Researcher: The target is the head-tail connector protein of Clostridium perfringens, or possibly one domain of it, and the site is a largely helical surface.

Target sequence: MKINEVDINYLKQYLIIDEDDDDTLLSIILEAGKAYIENFTGQNFSYLNSKPDITIALLSLCTDLYENREFTVKDNNTNKIVNTILNMHKIDNLG

Starting nanobody: QVQLVESGGGLVQPGRSLRLSCAASGYDGSIILWAWYRQAPGKQRELVASITIGGTTYYADSVKGRFTISRDNGKNTVYLQMNSLKPEDTAVYYCNVFLGPYWGQGTQVTVSS

Computed backbone of the complex, before any changes:
């Protein structure tokens, strides 16, 4: 699955959300997650859209953003899985 | 602990401008998403504007073309430039960093003759 195929409907299924109350919020979170990945990796959309593990990173990051809005007092670091995937795709580390 | 401090509110006449600021402290890391919300008396809290770490912005239809959100990553600060203010903009304005439980006291904006 490519990152351009992740819309709010797919994200709601992934997060097990049944109502529409958060649709605008989810759209903003999705944009924020994409922006973070682009900023972290330095890669353009065409590259990122071709990498299935980037889609996993996006979904994990959106999950963290959505859950952290409620009850979490974390150090706000990205989780290990997201960090590992994004480091593999940083523009300086590509072979 | 994360603390958010909003400032820059006040009483202004219609058509005038205000610039709101919000500083985050007690937070270690990059803020992925800033948002401004507002709540008028008897109304639900509404999203006004947001800005991602990459600089992508969102604006509610009621403020498009009049308000501008910006961020200073070095200072962990977000701004809301509010131009052409209307009485309908009267509200308490809140900033938010994770769209979650970290709310400050807010800053009151009153637009009245």
């Amino acid at each position: 699955m490519k990152i351009n195929e992740v819309d709010i409907n797919y994200l709601k299924q992934y997060l097990i959300i049944d109502e529409d109350d958060d649709d605008t919020l989810l759209s903003i979170i999705l944009e924020a997650g994409k922006a973070y990945i682009e900023n972290f990796t330095g890669q353009n959309f065409s590259y990122l859209n071709s990498k299935p593990d980037i889609t996993i990173a996006l979904l994990s990051l959106c999950t963290d953003l959505y859950e952290n809005r409620e009850f979490t007092v974390k150090d706000n670091n990205t989780n290990k899985i997201v960090n590992t995937i994004l480091n593999m795709h940083k523009i300086d580390n590509l072979g | 602990q994360v603390q958010l401090v909003e400032s820059g509110g006040g009483l202004v006449q219609p058509g005038r401008s205000l610039r709101l600021s919000c500083a985050a402290s007690g937070y270690d890391g990059s803020i992925i998403l800033w948002a401004w919300y507002r709540q008028a008396p008897g109304k639900q809290r509404e999203l006004v504007a947001s800005i991602t770490i990459g600089g992508t912005t969102y604006y509610a239809d009621s403020v498009k073309g009049r308000f501008t959100i910006s961020r200073d990553n070095g200072k962990n600060t977000v701004y809301l430039q509010m131009n052409s203010l209307k009485p309908e903009d009267t509200a308490v304005y809140y900033c938010n960093v994770f769209l979650g439980p970290y709310w400050g006291q807010g800053t009151q904006v009153t637009v009245s003759s």

Modeller: Structures and binding effects here are computed predictions, not experimental findings. Numbering is sequential along each chain. Mutations are in the binder, and each candidate is built on and compared with the incumbent, the best design so far.

Researcher: In CDR3, Phe98 grazes target Leu65, Asn68 and Arg69. Where does p.Phe98Tyr land?

Modeller: Below the starting design in predicted binding, with no reliable pose. There may be little room for the added hydroxyl.

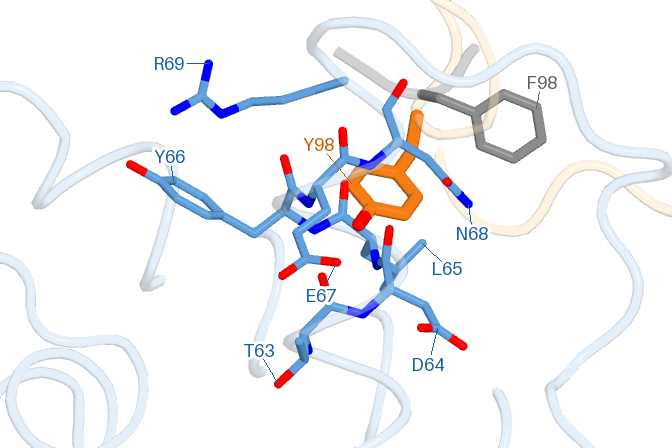
p.Phe98Tyr overlaid on the earlier pose near target Leu65, Asn68 and Arg69, with the old side chain gray, the new orange and target residues blue. Here and below, any dashes link polar atoms that lie close in one sampled model; the discussion ignores those that don't recur across predictions.

Researcher: Ile32 in CDR1 rests on target Ala32, Tyr36 and Leu65, and Pro101 on target Glu70. Does p.Ile32Gly/p.Phe98Asn/p.Pro101Asn compromise recognition?

Modeller: Yes, severely, in the prediction, and the placement is uncertain. Glycine removes a hydrophobic side chain, but the three effects cannot be separated.

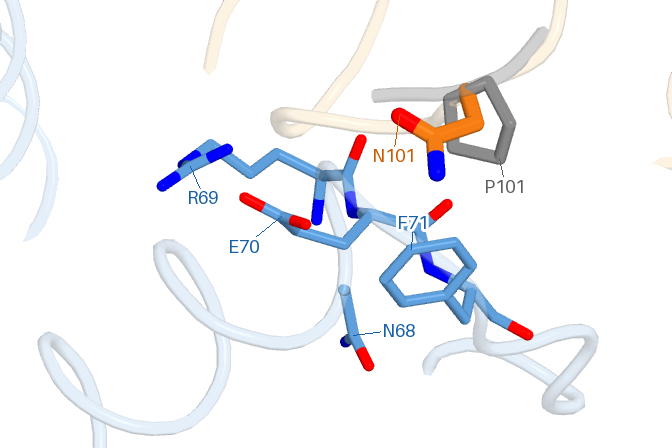
p.Pro101Asn overlaid on the earlier pose near target Arg69, Glu70 and Phe71.

Researcher: Leu33 lies against target Ile28 and Ala32, while Tyr102 brushes target Thr72. Is p.Leu33Lys/p.Pro101Ala/p.Tyr102Gln a worse binder?

Modeller: Yes, much worse as modelled, without a dependable pose. A charge against nonpolar residues is one possible cause.

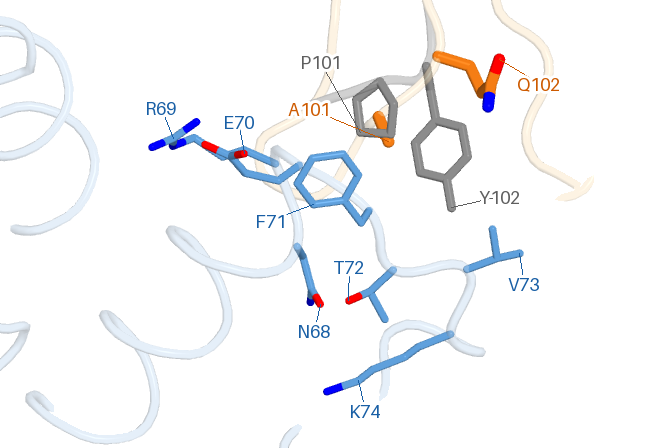
p.Pro101Ala/p.Tyr102Gln overlaid on the earlier pose near target Glu70 and Thr72.

Researcher: In CDR2, Thr52 contacts target Ala32, and Tyr58 covers target Thr24 and Ile28. Where does p.Thr52Lys/p.Tyr58Trp/p.Tyr102Trp land?

Modeller: Far below the incumbent in the prediction, with no settled pose. All three side chains grow, so crowding is plausible.

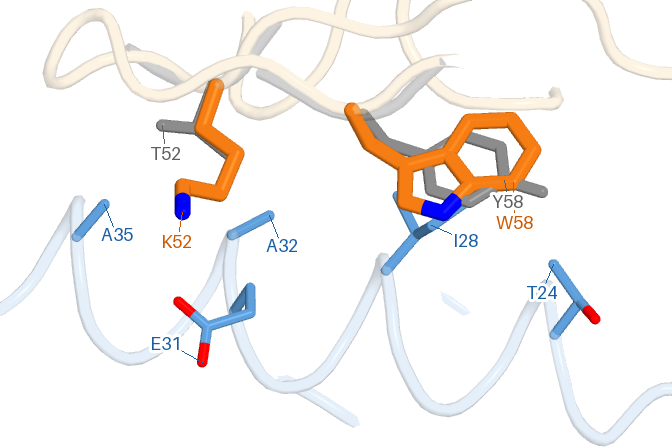
p.Thr52Lys/p.Tyr58Trp overlaid on the earlier pose near target Thr24, Ile28 and Ala32.

Researcher: Does p.Tyr58Ile, at that same contact with target Thr24 and Ile28, compromise recognition?

Modeller: Yes, predicted recognition falls, and the pose is unreliable. A branched side chain may cover this patch less well than a flat ring.

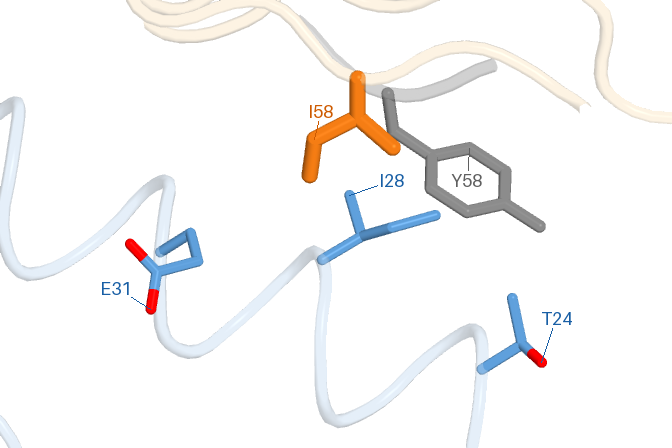
p.Tyr58Ile near target Thr24, Ile28 and Glu31.

Researcher: Back to Phe98 and its light contact with target Leu65, Asn68 and Arg69. Is p.Phe98Asn alone a worse binder?

Modeller: No, it is predicted to bind far better and becomes the incumbent. Asn98 only skims target Leu65 and Asn68, while Thr52 gains packing on target Glu31. These contacts hardly explain so large a gain, though removing the ring may let the loop settle. The earlier triple candidate evidently hid this benefit.

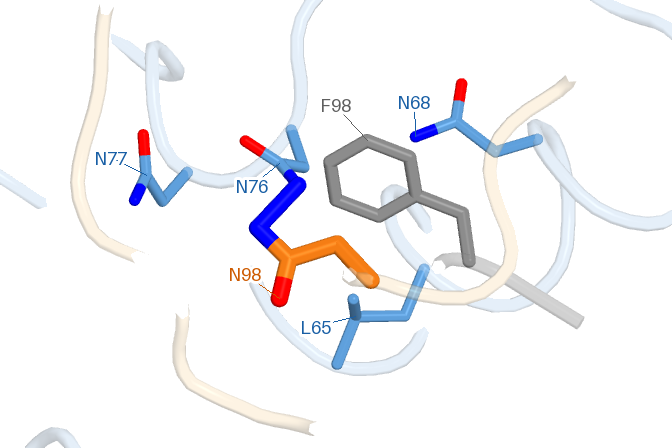
p.Phe98Asn near target Leu65 and Asn68.

Researcher: Ile32 now touches target Ala32, Tyr36, Leu61 and Leu65. Where does p.Ile32Met land?

Modeller: Above the incumbent in predicted binding, so it is carried forward. Met32 keeps all of these but Ala32. Binder Ser30 gains a hydrogen bond to target Tyr36, and Asn98 packs against target Leu65 while its backbone hydrogen-bonds to target Asn68. Flexible, unbranched methionine may let its neighbours seat better.

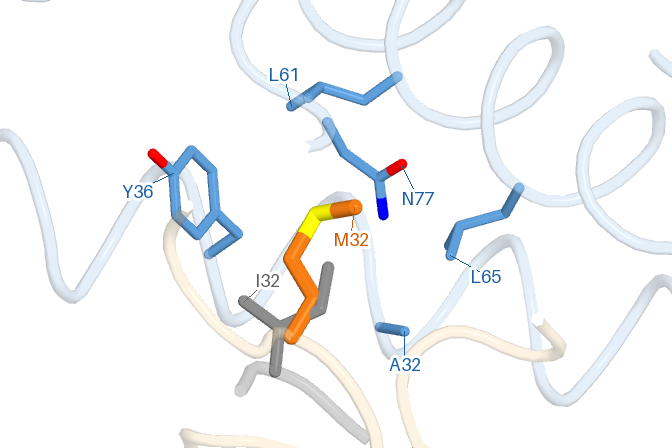
p.Ile32Met near target Tyr36, Leu61 and Leu65.

Researcher: Ser50 scarcely reaches target Ile28. Does p.Ser50Thr compromise recognition?

Modeller: No, predicted recognition is about the same, and the incumbent stays. Thr50 packs against target Ile28, presumably through its added methyl, without evident benefit.

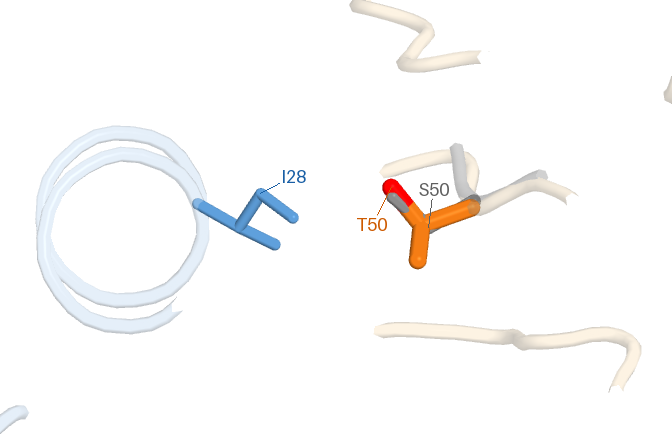
p.Ser50Thr beside target Ile28.

Researcher: Met32 sits against target Tyr36, Leu61 and Leu65. Is p.Met32Val a worse binder?

Modeller: Yes, it is expected to bind worse. Val32 retains only Tyr36, and the pose shifts. Binder Thr56 picks up target Glu31, but the hydrogen bonds from Ser30 and Asn98 disappear, as does Ile53's packing on target Tyr36. Valine seems too short to reach the leucines.

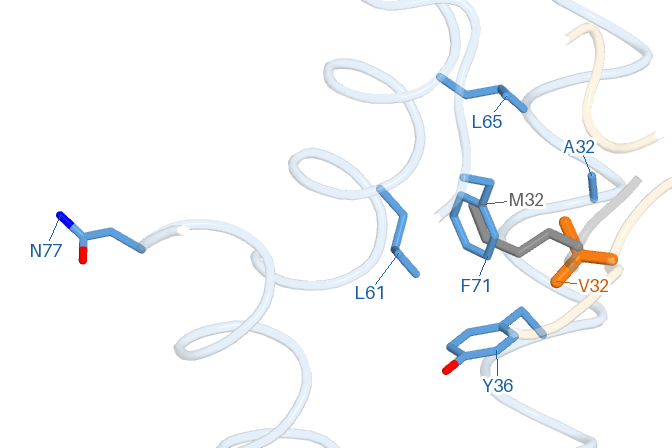
p.Met32Val near target Tyr36, Leu61 and Leu65.

Researcher: Ile53 contacts target Ala35, Tyr36 and Asn39, and Val97 grazes target Asn68. Where does p.Met32Gln/p.Ile53Glu/p.Val97Leu land?

Modeller: Far below the incumbent as computed, with no trustworthy pose. Two hydrophobic contact residues turn polar, a likely cost, though neither is tested alone.

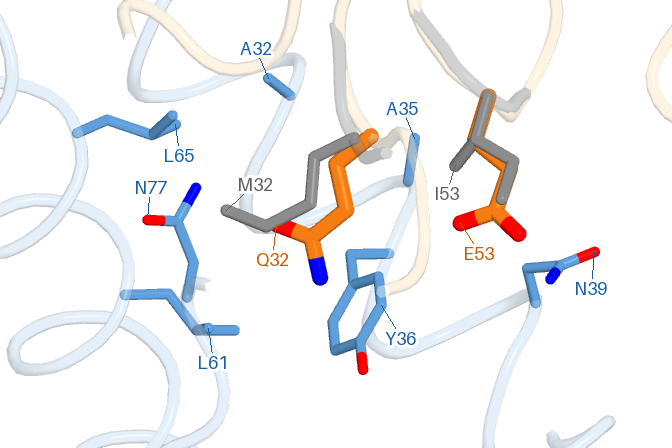
p.Met32Gln/p.Ile53Glu overlaid on the earlier pose near target Ala35, Tyr36 and Leu65.

Researcher: Ser30 hydrogen-bonds to target Tyr36, while Gly54 and Tyr102 brush target Ala35 and Val73, respectively. Does p.Ser30Phe/p.Gly54Tyr/p.Tyr102Leu compromise recognition?

Modeller: Yes, predicted recognition drops sharply, leaving the placement unclear. Losing serine's hydroxyl or forcing rings into small spaces could be responsible.

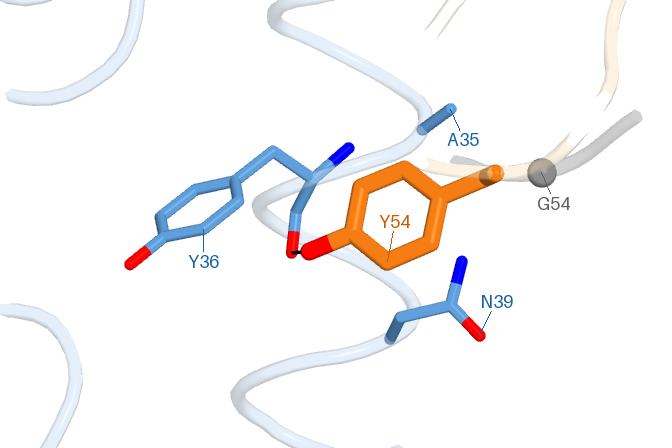
p.Gly54Tyr near target Ala35, Tyr36 and Asn39.

Researcher: Gly26 has no stable contact, Ile53 sits by target Tyr36, and Leu99 nestles among target Leu25, Ile29, Leu65 and Arg69. Is p.Gly26Arg/p.Ile53Met/p.Leu99Phe a worse binder?

Modeller: Yes, far worse by prediction, with no convincing pose. Phenylalanine may overfill leucine's space, but the other mutations could also matter.

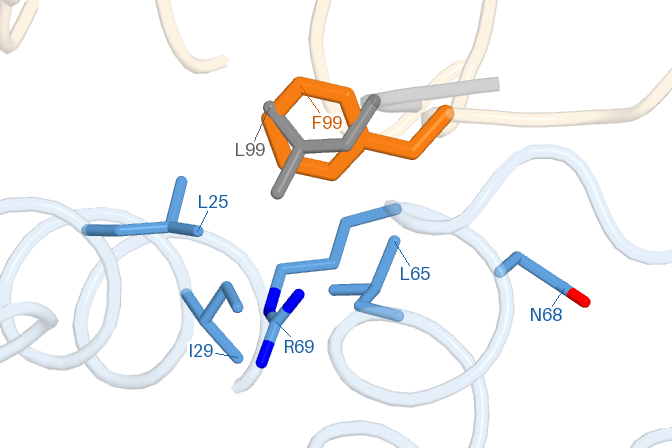
p.Leu99Phe near target Leu25, Ile29, Leu65 and Arg69.

Researcher: Tyr102 only skims target Val73. Where does p.Tyr102Phe land?

Modeller: On par in the prediction, so the incumbent stays. Phe102 makes no lasting contact, suggesting that the hydroxyl contributes little.

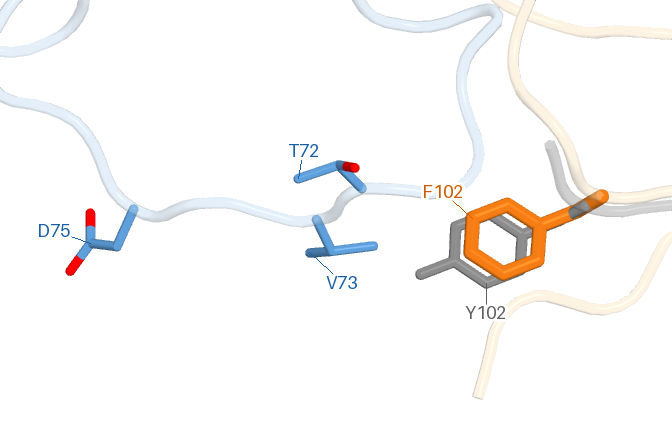
p.Tyr102Phe near target Thr72, Val73 and Asp75.

Researcher: Ser50 grazes target Ile28, Tyr58 covers target Thr24 and Ile28, and Gly100 brushes target Asn68. Does p.Ser50Thr/p.Tyr58Phe/p.Gly100Thr compromise recognition?

Modeller: No, predicted recognition improves, and this becomes the incumbent. Thr50 packs against target Ile28, Phe58 keeps the ring's contacts, and Thr100 rests on target Asn68. Closer packing may explain the gain. Since p.Ser50Thr alone is neutral, the other mutations or the combination probably matter.

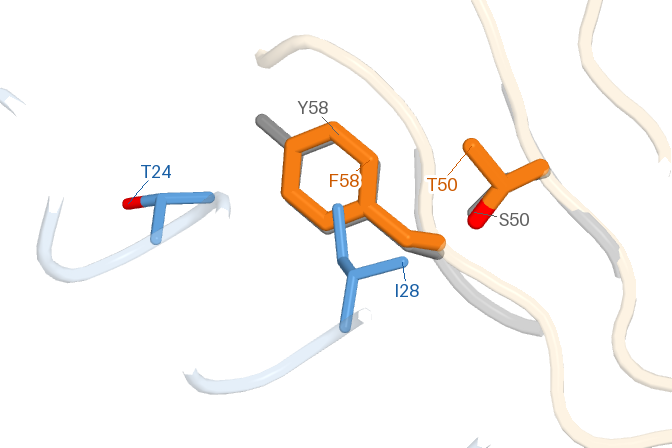
p.Ser50Thr/p.Tyr58Phe near target Thr24 and Ile28.

Researcher: Thr52 touches target Glu31 and Ala32. Asn98 and Leu99 both contact target Leu65, and their backbones hydrogen-bond to target Asn68 and Arg69, respectively. Is p.Thr52Phe/p.Asn98His/p.Leu99Tyr a worse binder?

Modeller: Yes, it is predicted to bind much worse, and no pose is reliable. Three new rings may crowd the interface, though none can be singled out.

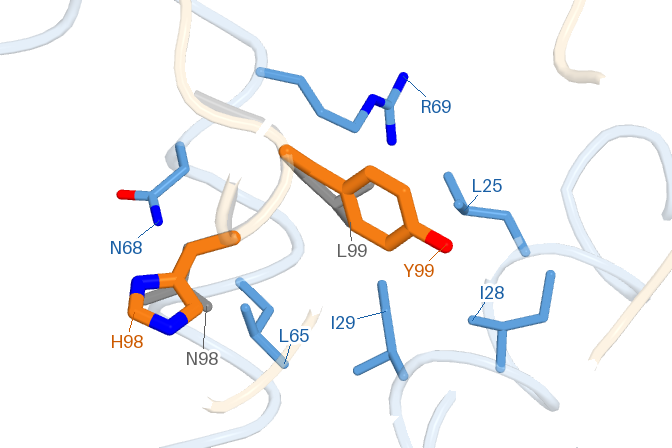
p.Asn98His/p.Leu99Tyr overlaid on the earlier pose near target Leu65, Asn68 and Arg69.

Researcher: Leu99 packs among target Leu25, Ile29, Leu65 and Arg69. Where does p.Leu99Trp land?

Modeller: Far below the incumbent in predicted binding. Trp99 keeps the hydrophobic partners and adds target Ile28, but loses Arg69 and that backbone hydrogen bond. Binder Leu33 moves from target Ile28 and Ala32 to Leu65, and Ser30 loses its hydrogen bond. Thr52 gains a hydrogen bond and Thr56 a contact, both with target Glu31, without compensating. The bulky ring probably displaces the surrounding interface.

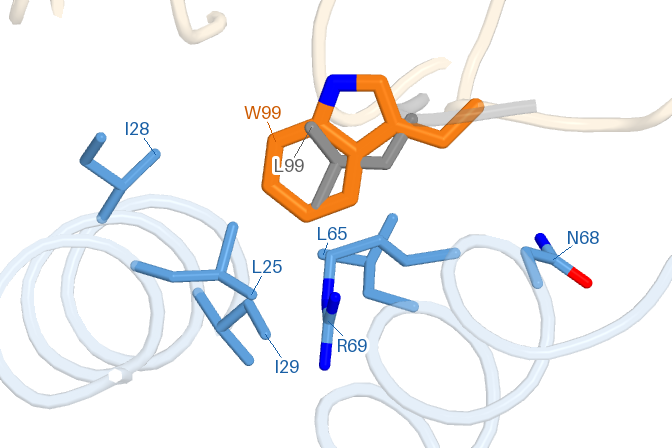
p.Leu99Trp near target Leu25, Ile28, Ile29, Leu65 and Arg69.

Researcher: Which design is best overall?

Modeller: The one carrying p.Ile32Met/p.Ser50Thr/p.Tyr58Phe/p.Phe98Asn/p.Gly100Thr. It is predicted to bind far better than the start, with a confidently modelled interface.

Final sequence: QVQLVESGGGLVQPGRSLRLSCAASGYDGSIMLWAWYRQAPGKQRELVATITIGGTTFYADSVKGRFTISRDNGKNTVYLQMNSLKPEDTAVYYCNVNLTPYWGQGTQVTVSS

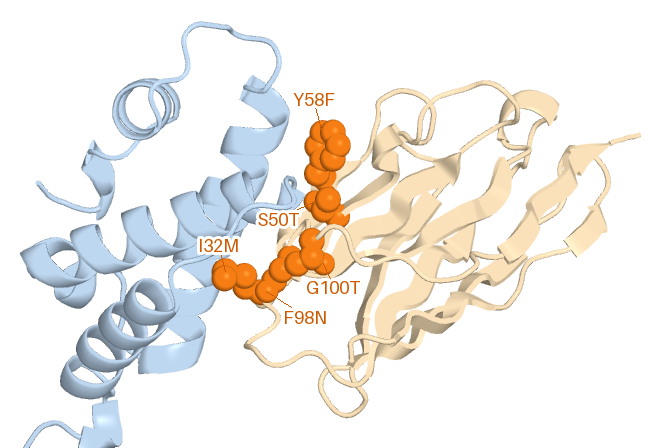
The final complex, with the target pale blue, the binder pale orange and side chains that differ from the start as orange spheres.

Researcher: What does this target want from a binder?

Modeller: The predictions favor closely fitted hydrophobic side chains: methionine at binder position 32 reaching target Tyr36, Leu61 and Leu65, leucine at 99 among target Leu25, Ile29 and Leu65, and phenylalanine or tyrosine at 58 over target Thr24 and Ile28. Binder Leu33, Thr50, Thr52, Ile53, Thr100 and Pro101 complete the packing, though their individual worth is less certain.

They also favor compact, polar asparagine at binder position 98, and keeping the hydrogen bonds from Ser30 to target Tyr36 and from the CDR3 backbone to target Asn68 and Arg69. They argue against aromatic rings at 98 and 99, valine at 32 and isoleucine at 58. Charges at 33, 52 or 53 also look unfavorable, but that evidence comes only from combined mutations.